The target was a bacterial SEL1-like repeat protein, or possibly one domain of it.

Target sequence: MRTSIVVISCVLLSANAALAQDCKDGLAAYATEDYPKAVTIFQPLAAKGDDCAQYQLGEMYMQGKGVPQDKARALELFKKAAAQGNQKAKLMAGFLERK

Starting nanobody, numbered sequentially along the chain: QVQLQESGGGLVQAGGSLRLSCAASGSSISGNIVGWYRQAPGKEREFVAAILNSELIDYADSVKGRFTISRDNAKNTVYLQMNSLKPEDTAVYYCAVFGLLANSPDYWGQGTQVTVSS

Predicted complex (target, then binder):
């Protein structure tokens, strides 16, 4: 009757690892042009502060891929990623701010 | 694999001009962000200018209005026109290319020395 505690702990760790997606998963969807799937992966990661996802979602808003084009929202996302040291996001924020 | 070769550096009097070139070989860089960076002795490398395309260009505040970045995709080359040079512009200038998945530059040139005498 003590296997239930060990099984619960293993299942929870496995479930958390299996449910946890990362920026690479969103990039894979993006590479196949599955933009709705890419957005569904990037949005929660960006909300949690993942700088790669903030950058990628920002690029998608800038181009209107999987979401309606919104350069103001793209700039917000690029600034959040740049604040974490993402140099590419800093450049993109600079490009958009100079307009 | 991209190799970058800077050229056009040298010694110039304050108020003068130089044109730096960054020629890429191995692969096209026409779809990539390309930046110029510089490093003076004892200082950290700092951003100078970057270009994605003719509409998406940025400059550091310290060079704005004096430097112009451009690219010639047919020659796979990025340029930095530096006008109204000041002694504080003295540094080694590097070009760098951002890979599509990179947060920071993947490829760097060897650098070209720019020395501005007063």
């Amino acid at each position: 009757m003590r296997t239930s505690i060990v099984v619960i702990s293993c299942v929870l760790l496995s479930a958390n690892a299996a449910l946890a997606q990362d920026c690479k998963d969103g990039l894979a969807a993006y590479a196949t042009e599955d933009y709705p799937k890419a957005v569904t992966i990037f949005q929660p990661l960006a909300a949690k502060g993942d700088d790669c996802a903030q950058y990628q979602l920002g690029e998608m808003y800038m181009q209107g891929k999987g979401v309606p084009q919104d350069k103001a929202r793209a700039l917000e996302l690029f600034k959040k990623a740049a604040a974490q040291g993402n140099q590419k996001a800093k450049l993109m924020a600079g490009f958009l701010e100079r307009k | 694999q991209v190799q970058l070769q800077e050229s056009g550096g040298g010694l110039v009097q304050a108020g003068g001009s130089l044109r730096l070139s960054c020629a890429a070989s191995g692969s096209s860089i026409s779809g990539n962000i390309v930046g110029w960076y510089r490093q003076a002795p004892g200082k950290e490398r700092e951003f100078v200018a970057a270009i994605l395309n003719s509409e998406l260009i940025d400059y550091a505040d310290s060079v704005k209005g004096r430097f112009t970045i451009s690219r010639d995709n047919a020659k796979n080359t990025v340029y930095l026109q530096m006008n109204s040079l000041k002694p504080e512009d003295t540094a080694v200038y590097y070009c760098a290319v951002f890979g599509l998945l990179a947060n920071s530059p993947d490829y760097w040139g060897q650098g070209t020395q720019v020395t501005v005498s007063s």

None of these binders was made or tested, and all the structures and binding effects are computed predictions.

Here the first swap, I57L, raised predicted binding. Binder residue 57, in CDR2, only grazed the target's Phe95 and Arg98, whether as isoleucine or leucine. The new contact was nearby, between the binder's Leu52 and the target's Met92, so the benefit may have come from the loop settling differently. This design became the incumbent.

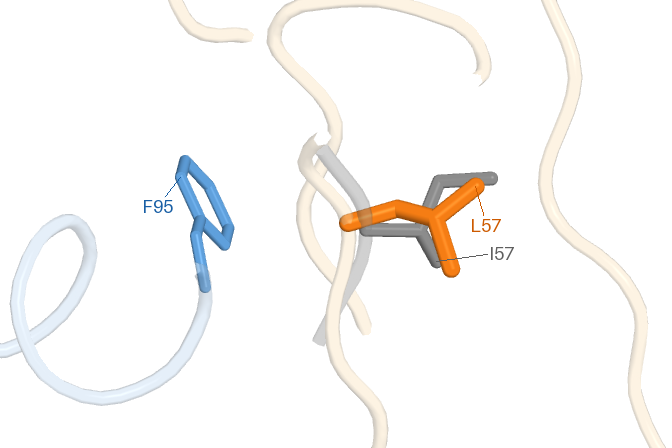
I57L beside the target's Phe95, with the old side chain gray, the new one orange and target residues blue. The close-ups each come from a single predicted structure, whose polar contacts are dashed; a bond that most other predictions lack is treated as absent in the text.

Introducing I51P/L56Y/N103P gave a steep decline in predicted binding. In CDR3, the binder's Pro103 kept the backbone hydrogen bonds to the target's Gln87 and Lys88 but lost those that asparagine had made to Asp51 and Asn86. In CDR2, the binder's Tyr56 reached the target's Met62, while Pro51 lost a faint contact with Phe95. The binder's Ile33 and Ala50 also came off Phe95. Either proline could have distorted its loop, but the three swaps could not be judged separately.

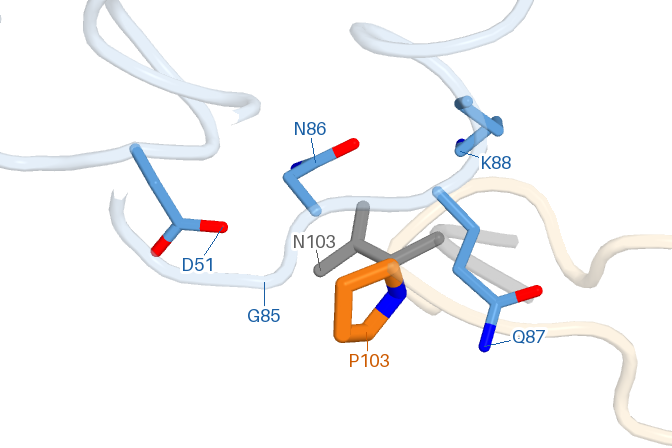
N103P with the target's Asp51, Gly85, Asn86, Gln87 and Lys88.

The complex bearing I33V/G99E/P105Y was predicted to be much tighter than the incumbent's. The binder shifted on the target, and its Val33, in CDR1, traded Lys88 for Leu91 while holding Met92 and Phe95, an entirely hydrophobic set of partners. In CDR3, Glu99 kept glycine's backbone hydrogen bond to the target's Lys88, and Tyr105 had no lasting contact. The binder's Leu100 now packed against the target's Glu59 and made backbone hydrogen bonds to Tyr55 and Gln56. That reseating of CDR3 was the likely source of the gain, though no single swap could be credited. All three were carried forward.

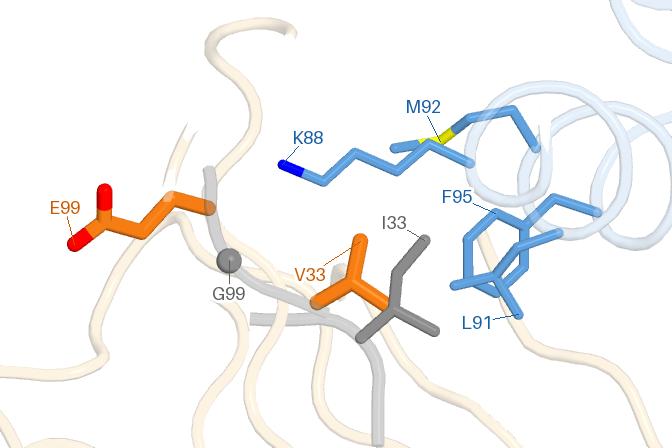
I33V and G99E with the target's Lys88, Leu91, Met92 and Phe95.

V33P/L52M/L57R was predicted to be highly detrimental to binding, relative to the new incumbent. No reliable complex emerged, so there were no new contacts to read. The binder's Val33 and Leu52 had both rested on the target's Phe95, which Leu57 only brushed. A proline's backbone constraint or methionine's extra flexibility could have unsettled that hydrophobic cluster.

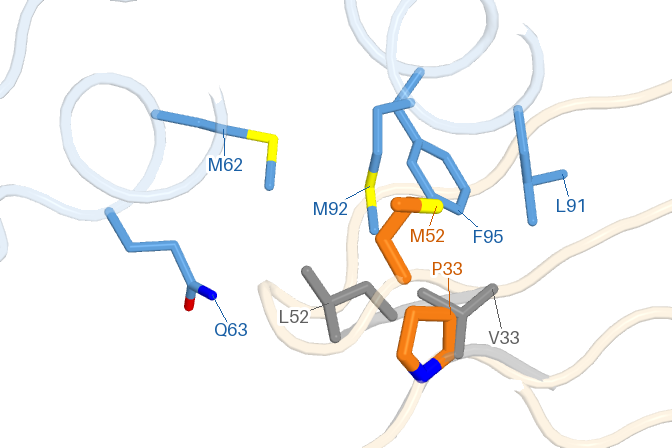
L52M and V33P laid onto the earlier pose, with the target's Met62, Gln63, Leu91, Met92 and Phe95.

With L56V/Y59W/N103E, predicted affinity was sharply lowered, again without a dependable binding mode. The binder's Leu56 had spanned the target's Met62 and Phe95, and valine may have been too short to do so. Binder position 59 had made no stable contact, while Glu103 would have put a charge near the target's nonpolar Leu27 and Cys52. The incumbent stayed.

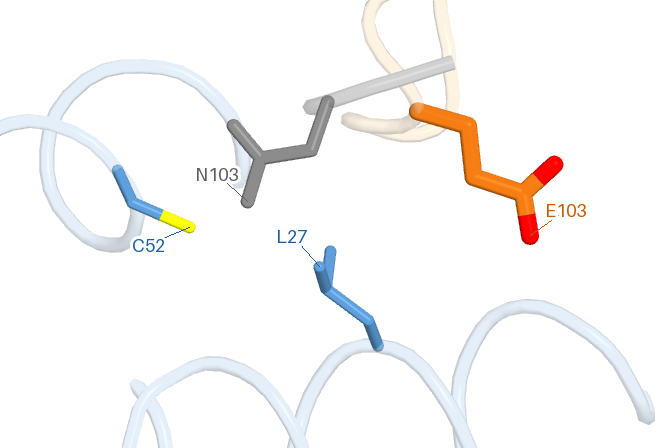
N103E laid onto the earlier pose, with the target's Leu27 and Cys52.

For the Y59H design, binding was expected to decrease relative to the incumbent. The binder's Tyr59 had no regular partner, and histidine merely skimmed the target's Arg98, but the packing around it rearranged. The binder's Phe47 and Leu57 gained contact with the target's Phe95, while Leu52 and Leu56 lost it, and Leu56 also left Met62. I took this to mean that the tyrosine helped hold CDR2 in position.

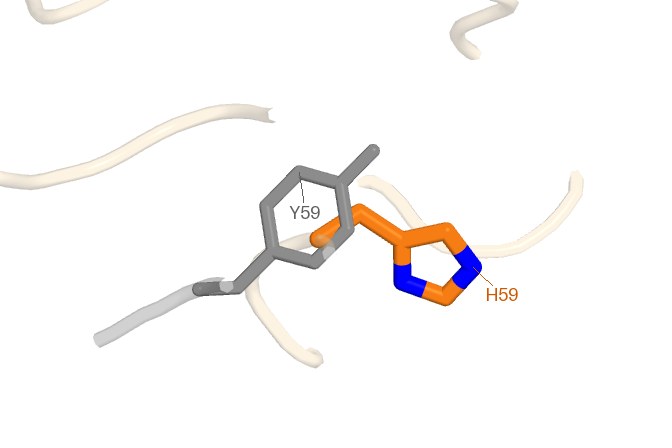
Y59H, with no target residue close enough to be drawn.

Here V33I/L57R/L101I raised predicted binding. In CDR3, the binder's Ile101 kept leucine's packing on the target's Leu27 and Tyr30 and its backbone hydrogen bond to Lys88, and added Ala31. The branched side chain seemed to suit this nonpolar helical surface. The restored Ile33 held the target's Met92 and Phe95 but not Leu91, and Arg57 remained peripheral. Elsewhere, the binder's Leu52 regained Met92, while Leu56 lost Met62 and Asp106 lost a salt bridge to the target's Lys88. The three swaps went forward together as the incumbent, which also suggested that arginine alone had not sunk the earlier design containing it.

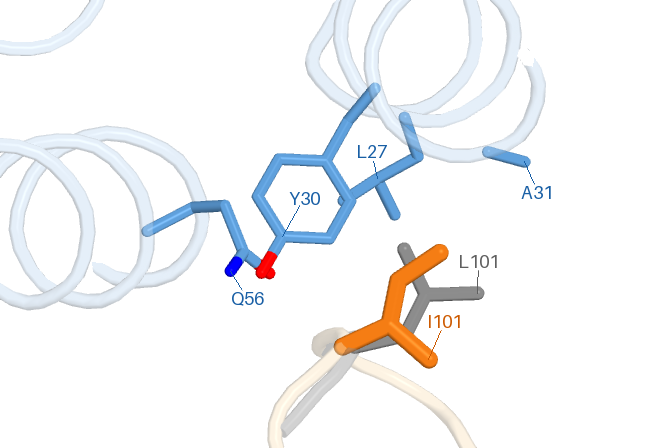
L101I with the target's Leu27, Tyr30, Ala31 and Gln56.

Introducing L100V/A102E/D106M brought a large decline in predicted binding. The binder's Val100 gave up the target's Tyr55, Gln56 and Glu59 for a backbone hydrogen bond to Lys88. The binder's Ala102 had nestled against the target's Leu27 and Tyr55, with a backbone hydrogen bond to Gln56. Glutamate kept none of this, plausibly being too large and charged for the spot. The binder's Met106 found the target's Gln87, but the whole nanobody had moved, taking Ile33 and Ala50 off Phe95.

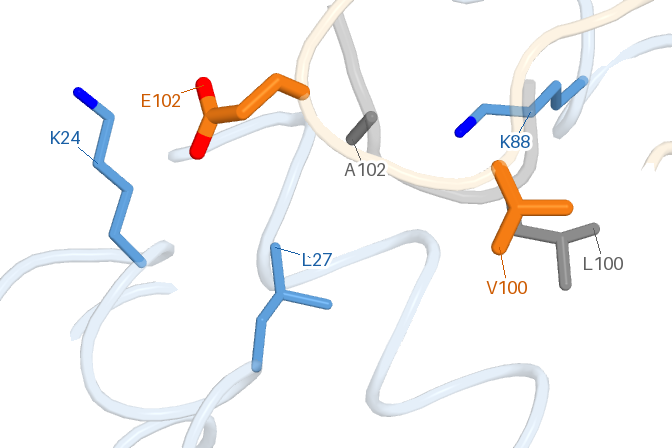
L100V and A102E with the target's Lys24, Leu27 and Lys88, the old binder laid onto the new pose.

The complex bearing L56F was likely about as tight as the incumbent's. The larger ring kept the target's Phe95 and reached Met62 and Leu96, and the binder's Glu55 formed a salt bridge with the target's Lys71. However, the binder's Leu52 lost Met92, which may have offset those additions. There was evidently room for an aromatic residue, but the swap was not kept.

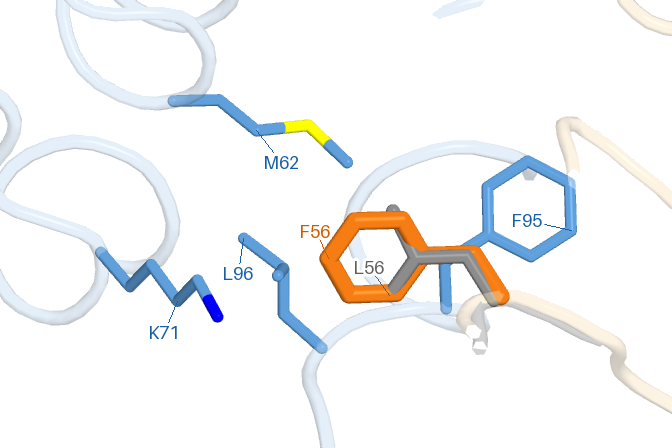
L56F with the target's Met62, Lys71, Phe95 and Leu96.

I51V was likely neutral for binding, relative to the incumbent. Both side chains lay at the fringe of the target's Phe95, and no other contact changed. Valine keeps isoleucine's branch at the beta carbon, which may have been enough to preserve the local shape of CDR2. The binder retained Ile51.

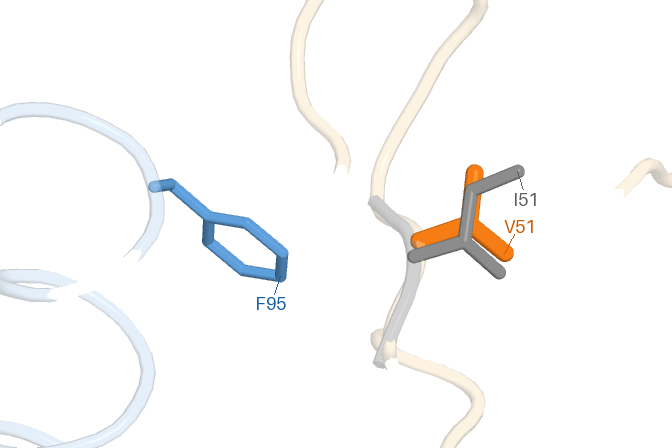
I51V beside the target's Phe95.

With L56S/D58Q/F98S, predicted affinity fell far below the incumbent's, and the binder found no convincing placement. Its Leu56 had packed against the target's Phe95, Asp58 against Gly94 and Phe95, and Phe98, in CDR3, against Leu91. Two small polar serines would have removed much of the nonpolar surface meeting this helix, a reasonable explanation, although the glutamine might also have contributed.

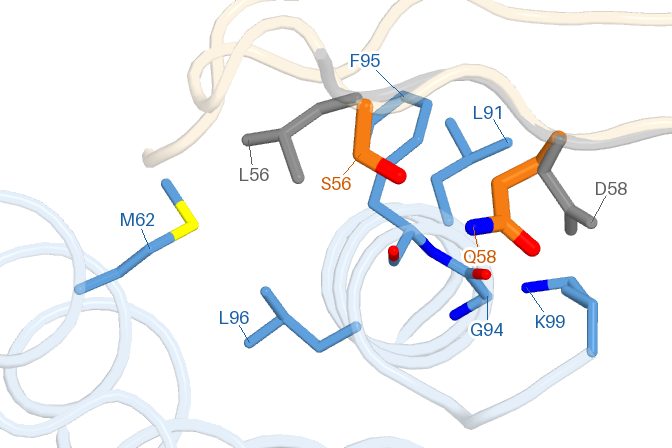
D58Q and L56S laid onto the earlier pose, with the target's Met62, Leu91, Gly94, Phe95, Leu96 and Lys99.

For E55R/R57T/I101V, binding was expected to stay roughly level with the incumbent's. Binder residue 55 had no consistent partner with either charge, and Thr57 gained a backbone hydrogen bond to the target's Lys99. The shorter Val101 held the target's Tyr30 and Lys88 but lost Leu27 and Ala31. The binder's Ile33 picked up the target's Leu91, while Leu100 lost its hydrogen bond to Gln56. Small gains and losses may have cancelled, and the incumbent remained.

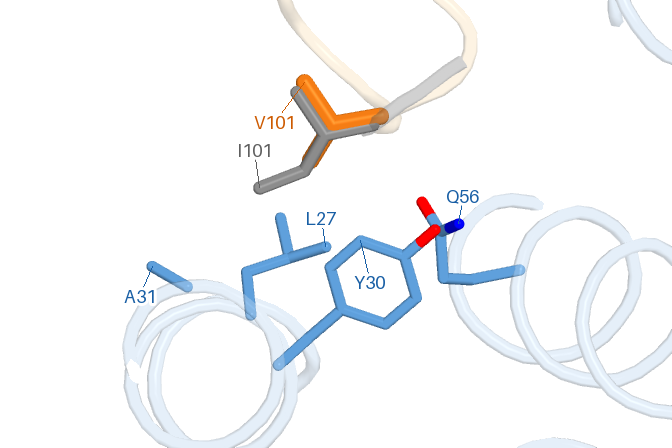
I101V with the target's Leu27, Tyr30, Ala31 and Gln56.

Here I51L lowered predicted binding greatly. The binder's Ile51 had only just reached the target's Phe95, so its own contacts could not explain this. Yet with leucine the binder slid: its Ile33 left Met92 and Phe95 for Lys88, Ala50 left Phe95, and Phe47 and Phe98 met the target's Arg98 and Gln87, respectively. Since valine had been tolerated, beta branching at position 51 probably supported the shape of the binding face.

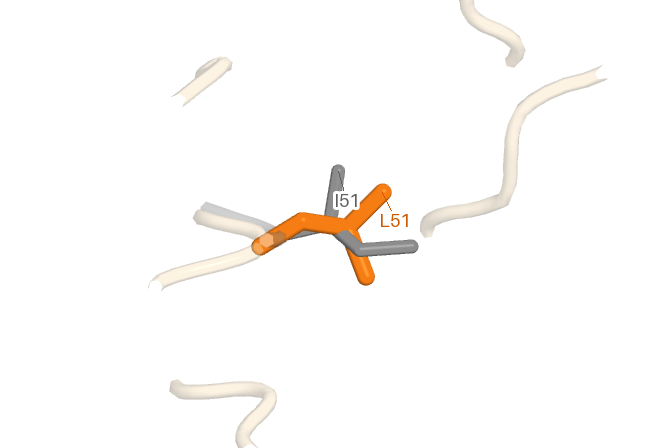
I51L, with the old binder laid onto the new pose and no target residue close enough to be drawn.

Introducing A50V gave a severe decline in predicted binding, with no trustworthy complex. The binder's Ala50, at the base of CDR2, had packed directly against the target's Phe95. Valine adds just two methyl groups, so the simplest reading was that the ring already sat too close to admit them.

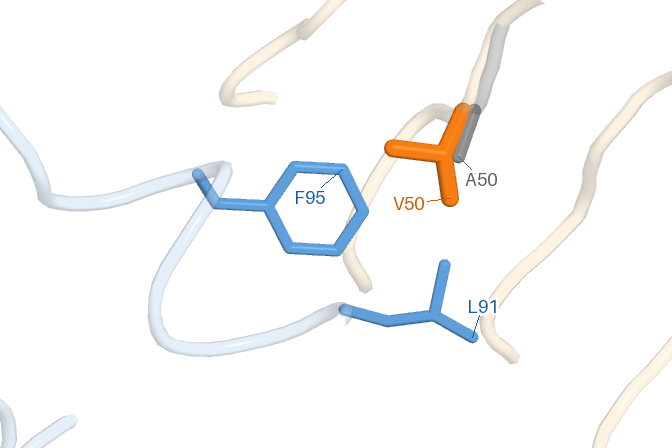
A50V laid onto the earlier pose, with the target's Leu91 and Phe95.

The complex bearing L100S was predicted to be much looser than the incumbent's. Serine lost the packing on the target's Glu59 and the backbone hydrogen bonds to Tyr55 and Gln56, keeping only glancing contact with Gln56 and Lys88. The binder slid much as it had with I51L, its Ile33 and Ala50 leaving Phe95. Serine could in principle make the same backbone bonds, so leucine's bulk probably held the loop where they could form.

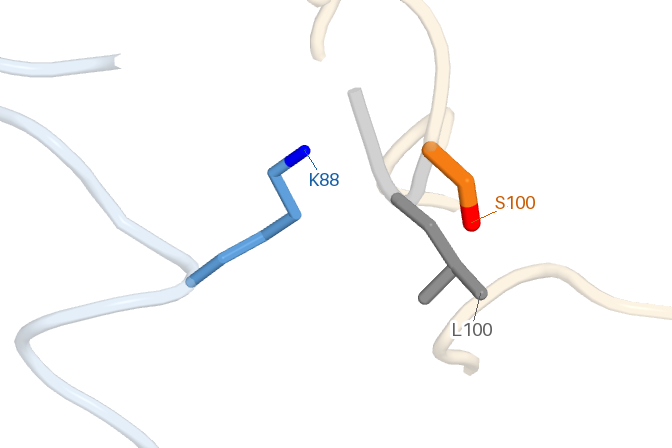
L100S beside the target's Lys88, the old binder laid onto the new pose.

L52T/L56Y/L100T was likely very detrimental to binding, and yielded no credible arrangement of the two proteins. The binder's Leu52 had covered the target's Met92 and Phe95, Leu56 had lain on Phe95, and Leu100 had anchored CDR3 by Tyr55, Gln56 and Glu59. The smaller, more polar Thr100 fitted the pattern seen with serine and valine, though the two CDR2 swaps could have shared the blame.

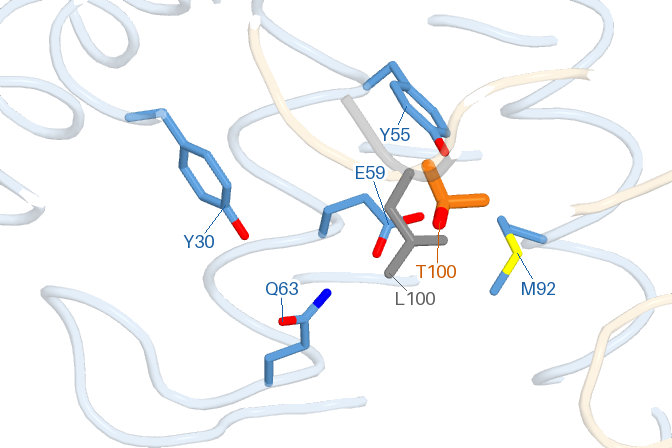
L100T with the target's Tyr30, Tyr55, Glu59, Gln63 and Met92.

The best design overall was therefore the one produced by V33I/L57R/L101I. With position 33 back to isoleucine, it differed from the start by I57R/G99E/L101I/P105Y. It had a confidently modelled interface and was predicted to bind far better than the starting nanobody.

Final sequence: QVQLQESGGGLVQAGGSLRLSCAASGSSISGNIVGWYRQAPGKEREFVAAILNSELRDYADSVKGRFTISRDNAKNTVYLQMNSLKPEDTAVYYCAVFELIANSYDYWGQGTQVTVSS

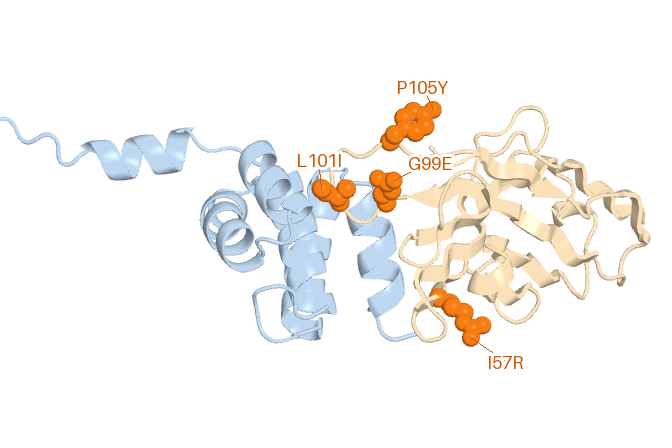
The final complex, with the target pale blue, the binder pale orange and the side chains that differ from the start as orange spheres.

The predictions favored a binder that gripped two parts of the target. One was the hydrophobic helical face of Leu91, Met92 and Phe95, met by aliphatic side chains at binder positions 33 and 52, leucine or phenylalanine at 56, and a small alanine at 50. The binder's Phe47 and Phe98 covered Leu91, and Asp58 lay against Gly94 and Phe95. Behind this face, a beta-branched residue at 51 and tyrosine at 59 were preferred, whereas 55 and 57 tolerated varied chemistry.

The other was the surface engaged by CDR3, where binder residues 99 to 102 made backbone hydrogen bonds to the target's Tyr55, Gln56 and Lys88. The predictions favored leucine at binder position 100 and, less certainly, isoleucine at 101 against the target's Leu27, Tyr30 and Ala31, with alanine at 102. Glu99 and Tyr105 were worth keeping as part of the set that reseated this loop. The clearest things to avoid were extra bulk at 50, leucine at 51, histidine at 59 and a small polar residue at 100. Prolines in the binding loops and polar replacements for the hydrophobic contacts also fared poorly, though those were tried only in combination.